The target is a YcfA family protein from Cyanophyceae, the cyanobacteria. The site considered here lies mostly on its β-strands, with neighboring loops and part of a helix around them.

Target sequence: MGKLSKLVKYLLSRPPEARFEEISYVLEAFGYQETRVRGSHHAFENEQGEVIIIPKKGGKKVKRTYIEETIRLLDLENWQDEN

The binder is a nanobody, with the starting sequence: EVQLVESGGGVVQPGGSLRLSCAASGFTISDYNMHWVRQAPGKGPEWVSSILVVGGFLLYADSVKGRFTISRDNSKNTLYLQMNSLRPEDTALYYCARTSSGIWINLYDHSQYDYSSQGTLVTVSS

Backbone model:
Amino acid sequence: MGKLSKLVKYLLSRPPEARFEEISYVLEAFGYQETRVRGSHHAFENEQGEVIIIPKKGGKKVKRTYIEETIRLLDLENWQDEN
Amino acid sequence: EVQLVESGGGVVQPGGSLRLSCAASGFTISDYNMHWVRQAPGKGPEWVSSILVVGGFLLYADSVKGRFTISRDNSKNTLYLQMNSLRPEDTALYYCARTSSGIWINLYDHSQYDYSSQGTLVTVSS
Repeated sequence: MGKLSKLVKYLLSRPPEARFEEISYVLEAFGYQETRVRGSHHAFENEQGEVIIIPKKGGKKVKRTYIEETIRLLDLENWQDEN
Repeated sequence: EVQLVESGGGVVQPGGSLRLSCAASGFTISDYNMHWVRQAPGKGPEWVSSILVVGGFLLYADSVKGRFTISRDNSKNTLYLQMNSLRPEDTALYYCARTSSGIWINLYDHSQYDYSSQGTLVTVSS
């Protein structure tokens, strides 16, 4: 199981928190790039004009609420690794 | 009842400036993500700029970045678009729109707008 598949499975368990770099890695794998930062808020955009704002808690973590939004945005429950 | 009423359009020479206003009633403007959209003659809608609730981000289309400034005045419940260095290709009907204050938005999906104004024409021409 590759790194992306492990992270997606982890996020689907809906932990109370995840590390920001784990959310960022998954978003980037789905074509999102961090384009702006304002305080603790990080904006990610893709080429189709979709934007998600990820608040970072304590400079390191992302709360479950935003993990759930990432799952929904990327439709992770229906995602399958191509190989 | 929710209403959005825009004003400030008109005819201006290339290089000129205009300020568009969008007065909101029936809701508090700072509670929603707010957008400016334009539609040039014979073309589909084009997203121009947004001001987001979460994080307070100001977003701009590449074609207007550095020339246009979105802002709002919460005491007047009004959204603004300051347009500087106007070009003939900025000629369009400009309208404002509202979406929910969620952390996820598709800037290019017009169907997400729950309310829009009717539009004010901006013509950039000698």

Residues are numbered sequentially along each chain, with no antibody numbering scheme. None of these nanobodies was made or assayed, so all structures and outcomes are computed predictions.

In the starting model, the binder's CDR3 loop ran alongside a target strand, with I103, I105 and L107 forming backbone hydrogen bonds to target I53, V51 and G49, respectively. The binder's CDR2 loop lay over an adjacent patch that included target R38, H41 and I53. This nanobody was the first working design, meaning the best so far, from which each mutant was made and against which it was judged.

The first mutation, Y108S, shortened a CDR3 tyrosine that rested against target loop residues Q48 and G49. Predicted binding was essentially unchanged, and the tyrosine stayed. The serine formed a hydrogen bond to the backbone of target Q48, while target E50 gained a contact with binder W104 and lost its hydrogen bond to binder N106. These gains and losses may have roughly cancelled.

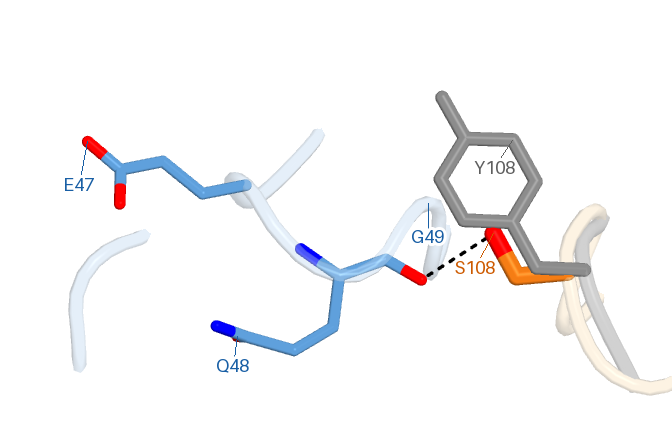
Y108S beside target E47, Q48 and G49, with the old side chain in gray, the new one in orange and target residues in blue. In every panel, a dashed line is a polar contact in that particular model; the description keeps to bonds found in a majority of the models.

L59D put a negative charge in place of a leucine that only grazed target R36 and V51. The mutant was predicted to bind more weakly and was set aside. It could not be placed reliably on the target, so its contacts are unknown. Any attraction to target R36 may have been too small to pay for drawing a carboxylate away from water.

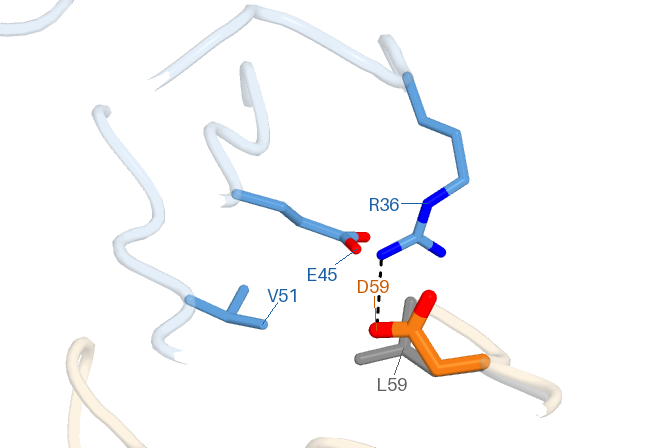
L59D with target R36, E45 and V51.

G55L added a branched side chain to a CDR2 glycine that made a backbone hydrogen bond with target R38. The predicted effect was strongly negative, and glycine was kept. No dependable binding geometry emerged. Glycine fits tight spaces and allows backbone angles that strain other residues, and either property could matter here.

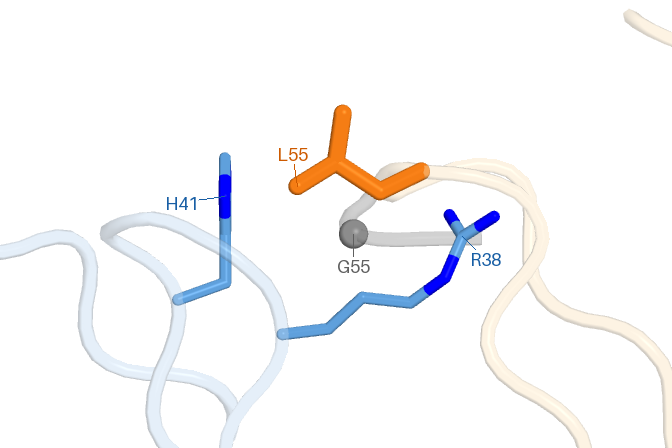
G55L near target R38 and H41, with the mutant superimposed on the working design's pose.

G55Y placed an aromatic ring at the same point of contact with target R38. By the model, this mutant was far less likely to bind, and it was dropped. Its position on the target was uncertain. Tyrosine can stack against arginine, but that presumably helps only if the loop can accommodate the ring.

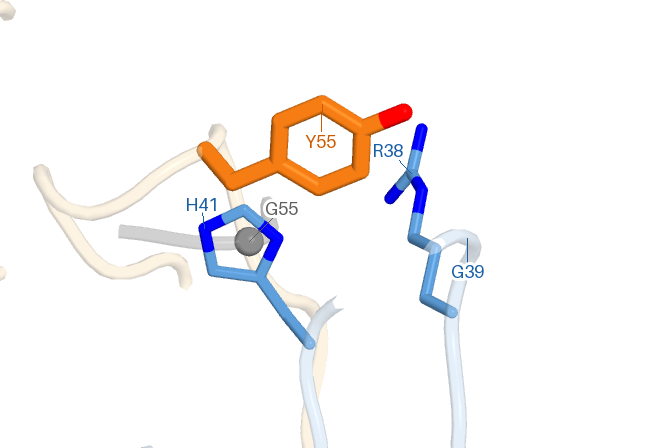
G55Y with target R38, G39 and H41.

I105N/N106Q changed two neighbors in CDR3. I105 shared a backbone hydrogen bond with target V51, and N106 both touched and hydrogen-bonded to target E50. The double mutant was expected to be a weaker binder and was not kept. It gave no trustworthy arrangement to inspect, and the loss cannot be assigned to either mutation alone.

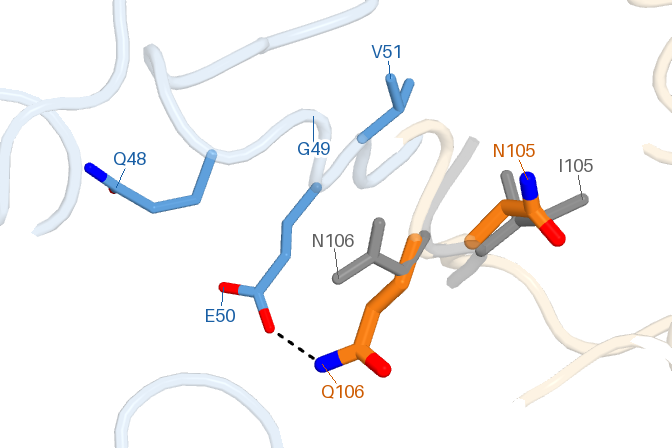
I105N/N106Q alongside target Q48, G49, E50 and V51.

S100E/I105L altered a serine that had no persistent target contact, together with the isoleucine paired to target V51. This mutant was predicted to bind more tightly and became the working design. L105 kept the backbone bond and added packing against target V51, E100 made no lasting contact, and binder N106 lost its hydrogen bond to target E50. The new packing could explain the gain, but an indirect effect of the glutamate is also possible, since the mutations came together.

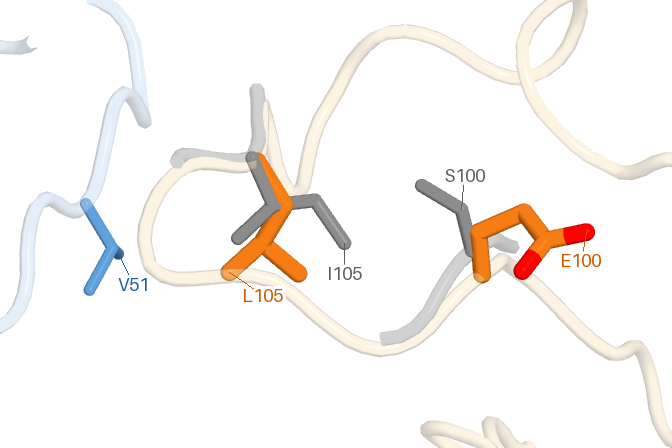
S100E/I105L, shown with target V51.

G55E introduced an acid at the glycine bonded to the positively charged target R38. The modelled interface deteriorated sharply, so the mutation was discarded. The model found no convincing placement for it. Opposite charges can form a salt bridge, but that prospect apparently did not make up for losing glycine.

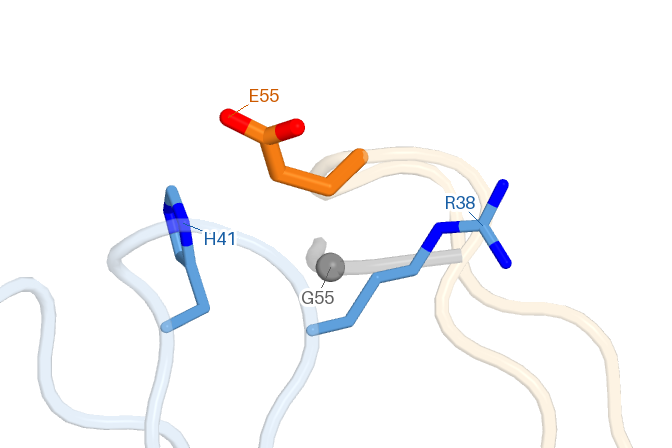
G55E near target R38 and H41.

W104Y exchanged a tryptophan lying against target E50 and the helix residue L73 for a smaller aromatic. The predicted effect was positive, and Y104 joined E100 and L105 in the working design. The tyrosine preserved both contacts and added a hydrogen bond to target E50. It probably suits this mixed surface because its ring can cover the leucine while its hydroxyl can donate to the carboxylate.

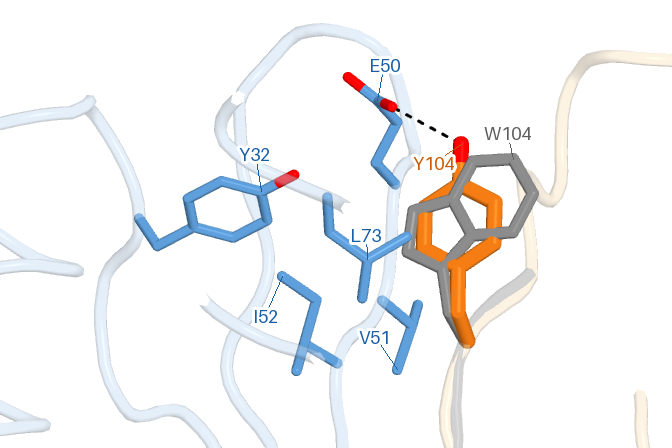
W104Y among target Y32, E50, V51, I52 and L73.

Y108R put a long, positive side chain in place of the ring resting on target Q48 and G49. The mutant was about as likely to bind as the working design, by the model, and was not adopted. Arginine touched target Q48 and hydrogen-bonded to the backbone of target E47. As with serine, a polar contact seems to have compensated for some lost packing.

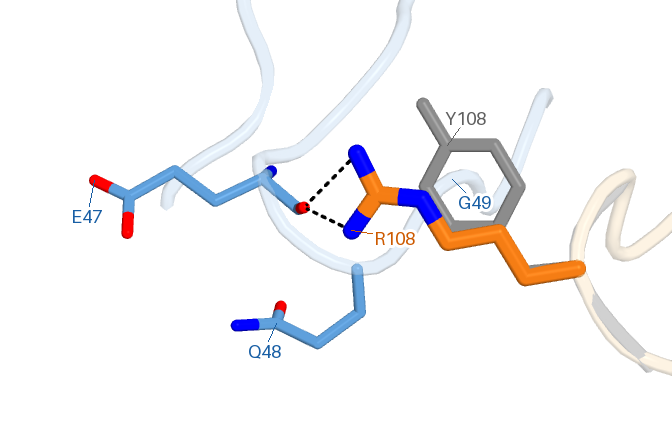
Y108R beside target E47, Q48 and G49.

L107Q replaced a leucine whose backbone bonded to target G49 and whose side chain leaned on target V51. The mutant was predicted to bind much more weakly, and leucine stayed. Glutamine kept the backbone bond and touched target G49, but neither it nor binder L105 now packed against target V51. New contacts from binder L52 to target I53 and from binder G56 to target R38 did not offset this, which suggests that nonpolar cover over that valine is valuable.

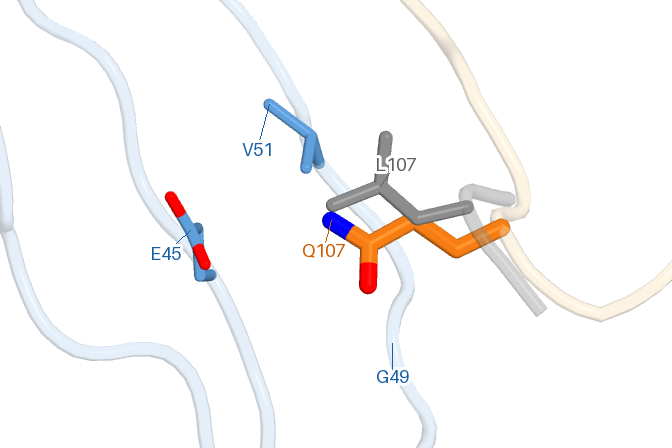
L107Q with target E45, G49 and V51.

L52P/L107V changed a leucine that only brushed target I53, along with the leucine that met target G49 and V51. The pair was expected to make a far weaker binder and was rejected. No reliable complex was obtained. Proline may have distorted the start of CDR2, or valine may have been too short at 107, but the two effects cannot be separated.

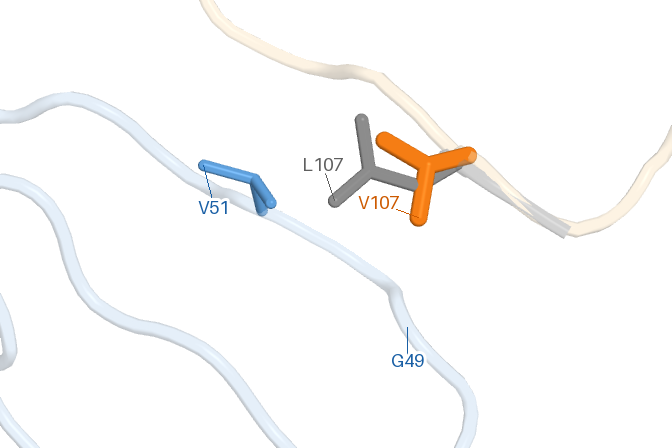
The L107V mutation of the pair, with target G49 and V51.

L105D put a carboxylate where leucine met target V51 through both backbone and side chain. The predicted effect was neutral, leaving the working design as it was. Aspartate lost the packing but held the backbone hydrogen bond. This suggests that position 105, unlike 107, contributes mainly through its main chain.

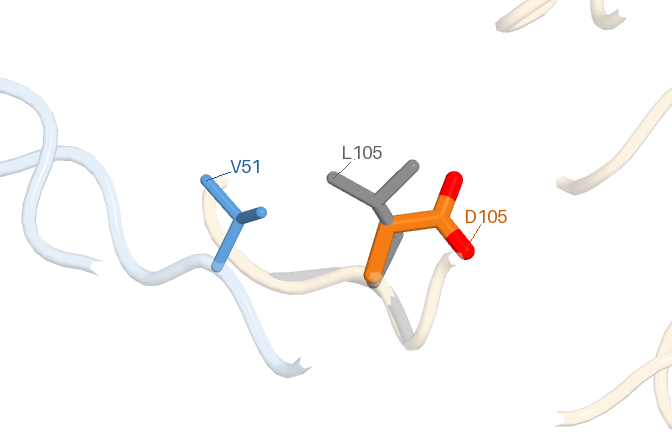
L105D next to target V51.

V54T/L105F added a hydroxyl where valine touched target I53 and enlarged the residue paired with target V51. The modelled interface deteriorated greatly, and neither mutation was carried forward. Both positions kept their contacts, and binder L107 even gained one with target G49, so the contacts do not explain the loss. Either mutation, or both, could be responsible.

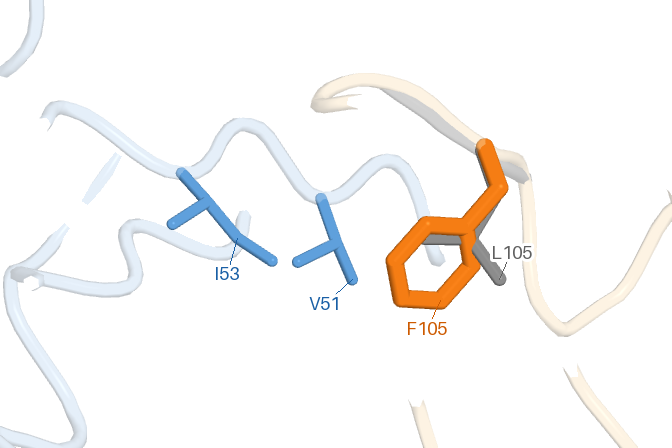
The L105F mutation of the pair, with target V51 and I53.

G55K placed a flexible, positive side chain at the glycine that hydrogen-bonded to target R38. The model rated this mutant much less likely to bind, and it was discarded. Its docking was unresolved. Repulsion from the arginine might contribute, but aliphatic, aromatic and acidic replacements had also fared badly, so a need for glycine's size or flexibility is the simpler inference.

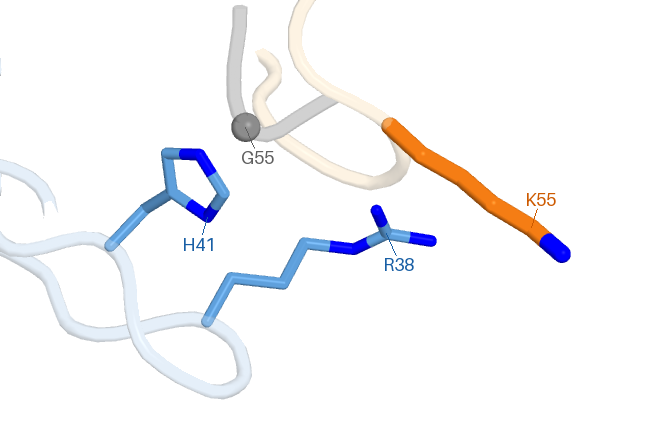
G55K near target R38 and H41, with the mutant overlaid on the working design's pose.

F57N substituted a small amide for the CDR2 ring that contacted target R36, V37, R38, H41, A43 and I53. The predicted effect was large and negative, so phenylalanine remained. Asparagine reached only target H41, and the bond between binder G55 and target R38 disappeared, although binder L52 gained contact with target I53. The ring probably both fills this broad patch and steadies the loop around it.

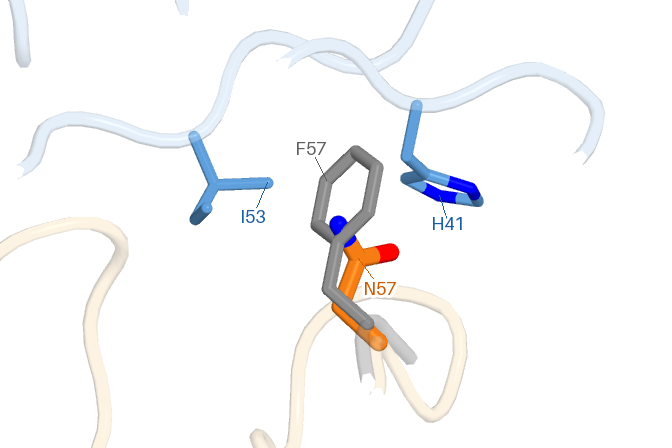
F57N with target H41 and I53, with the earlier binder superimposed on the new pose.

N106V made the residue lying against target E50 nonpolar and branched. This mutant was expected to be a much weaker binder and was not retained. Valine still touched the glutamate, so the contacts offer no clear cause. An amide may be a better neighbor for the charge, or asparagine may support a loop shape that valine resists.

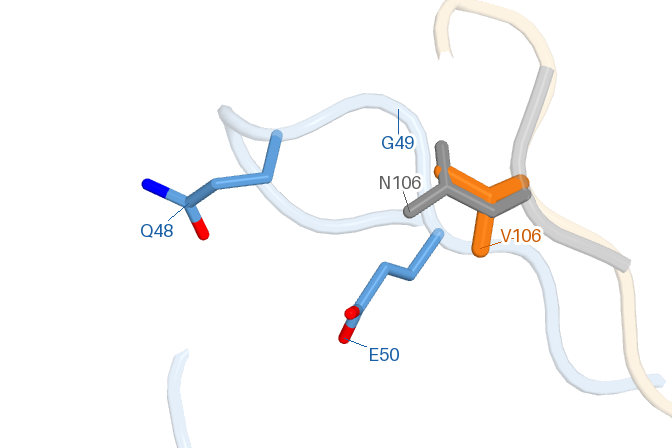
N106V beside target Q48, G49 and E50.

Y108P put proline in place of the tyrosine on target Q48 and G49. The mutant was predicted to bind more weakly, and the working design stood. Proline touched only target G49, and binder L105 lost its packing on target V51. Since serine and arginine were tolerated here, the likely problem was proline's constrained backbone or its lack of a compensating hydrogen bond.

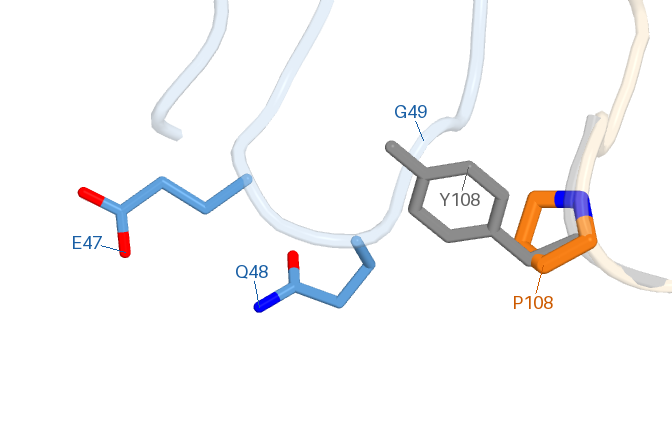
Y108P with target E47, Q48 and G49.

L105Q placed a neutral, polar side chain where leucine both paired with and pressed against target V51. The modelled interface improved, and Q105 replaced L105 in the working design. Glutamine retained only the backbone hydrogen bond, so no new contact accounts for the gain. If this side chain is partly exposed, an amide might suit the surrounding water without bringing aspartate's charge toward an acidic part of the target.

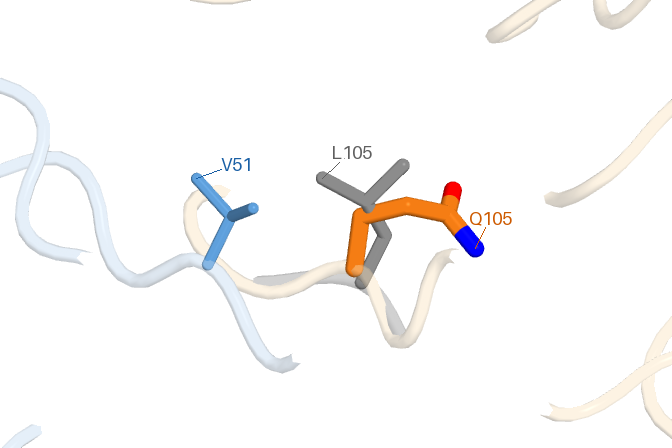
L105Q next to target V51.

L107H introduced a polar ring at the leucine that bonded to the backbone of target G49 and nestled against target G49 and V51. By the model, the mutant was far less likely to bind, and leucine was kept. Histidine preserved those contacts, and binder L59 gained one with target V51, so lost contacts cannot explain the result. Taken with L107Q, it suggests that this position needs a nonpolar side chain of suitable shape.

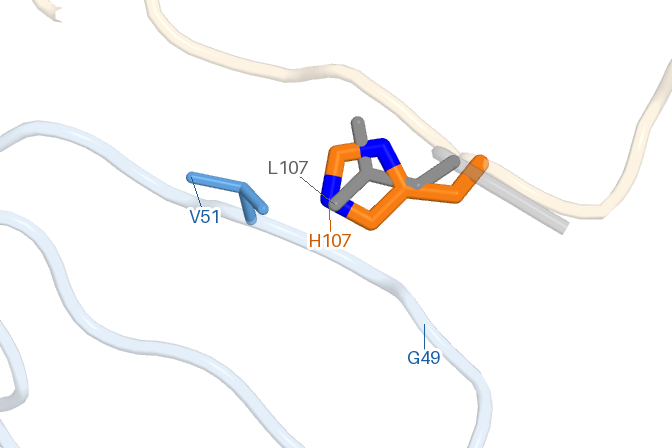
L107H with target G49 and V51.

The best design overall carried S100E/W104Y/I105Q relative to the start, with position 105 passing through leucine on the way. It was predicted to bind much more tightly than the starting nanobody, and its interface was modelled with confidence.

Final sequence: EVQLVESGGGVVQPGGSLRLSCAASGFTISDYNMHWVRQAPGKGPEWVSSILVVGGFLLYADSVKGRFTISRDNSKNTLYLQMNSLRPEDTALYYCARTESGIYQNLYDHSQYDYSSQGTLVTVSS

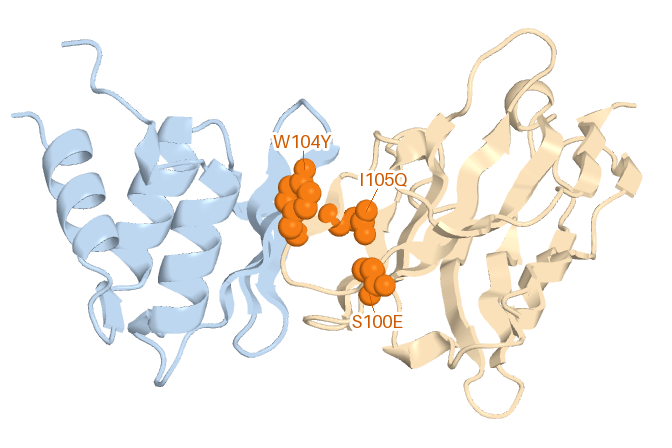
The whole final complex, with the target in pale blue, the binder in pale orange and the side chains that differ from the start as orange spheres.

Against this target, the predictions favor a binder whose CDR3 backbone pairs with target I53, V51 and G49 through positions 103, 105 and 107. The side chains along that stretch have different needs. Binder I103, which was never varied, packs against target I53, Y66, E69 and L73. Tyrosine is preferred at 104, where it touches target L73 and hydrogen-bonds to target E50. Position 105 needs no hydrophobic side chain and did best as glutamine, while 106 favors asparagine over valine and 107 favors leucine against target V51. Position 108 accepts tyrosine, serine or arginine, and the separate value of binder E100 is unknown.

In CDR2, the predictions favor glycine at 55 beside target R38, and phenylalanine at 57 across the adjoining patch. They argue against adding a side chain at 55, trading the ring at 57 for a small polar group, or placing aspartate at 59, a polar residue at 107 or proline at 108. The combinations I105N/N106Q, L52P/L107V and V54T/L105F are also disfavored, though which member of each pair matters remains open.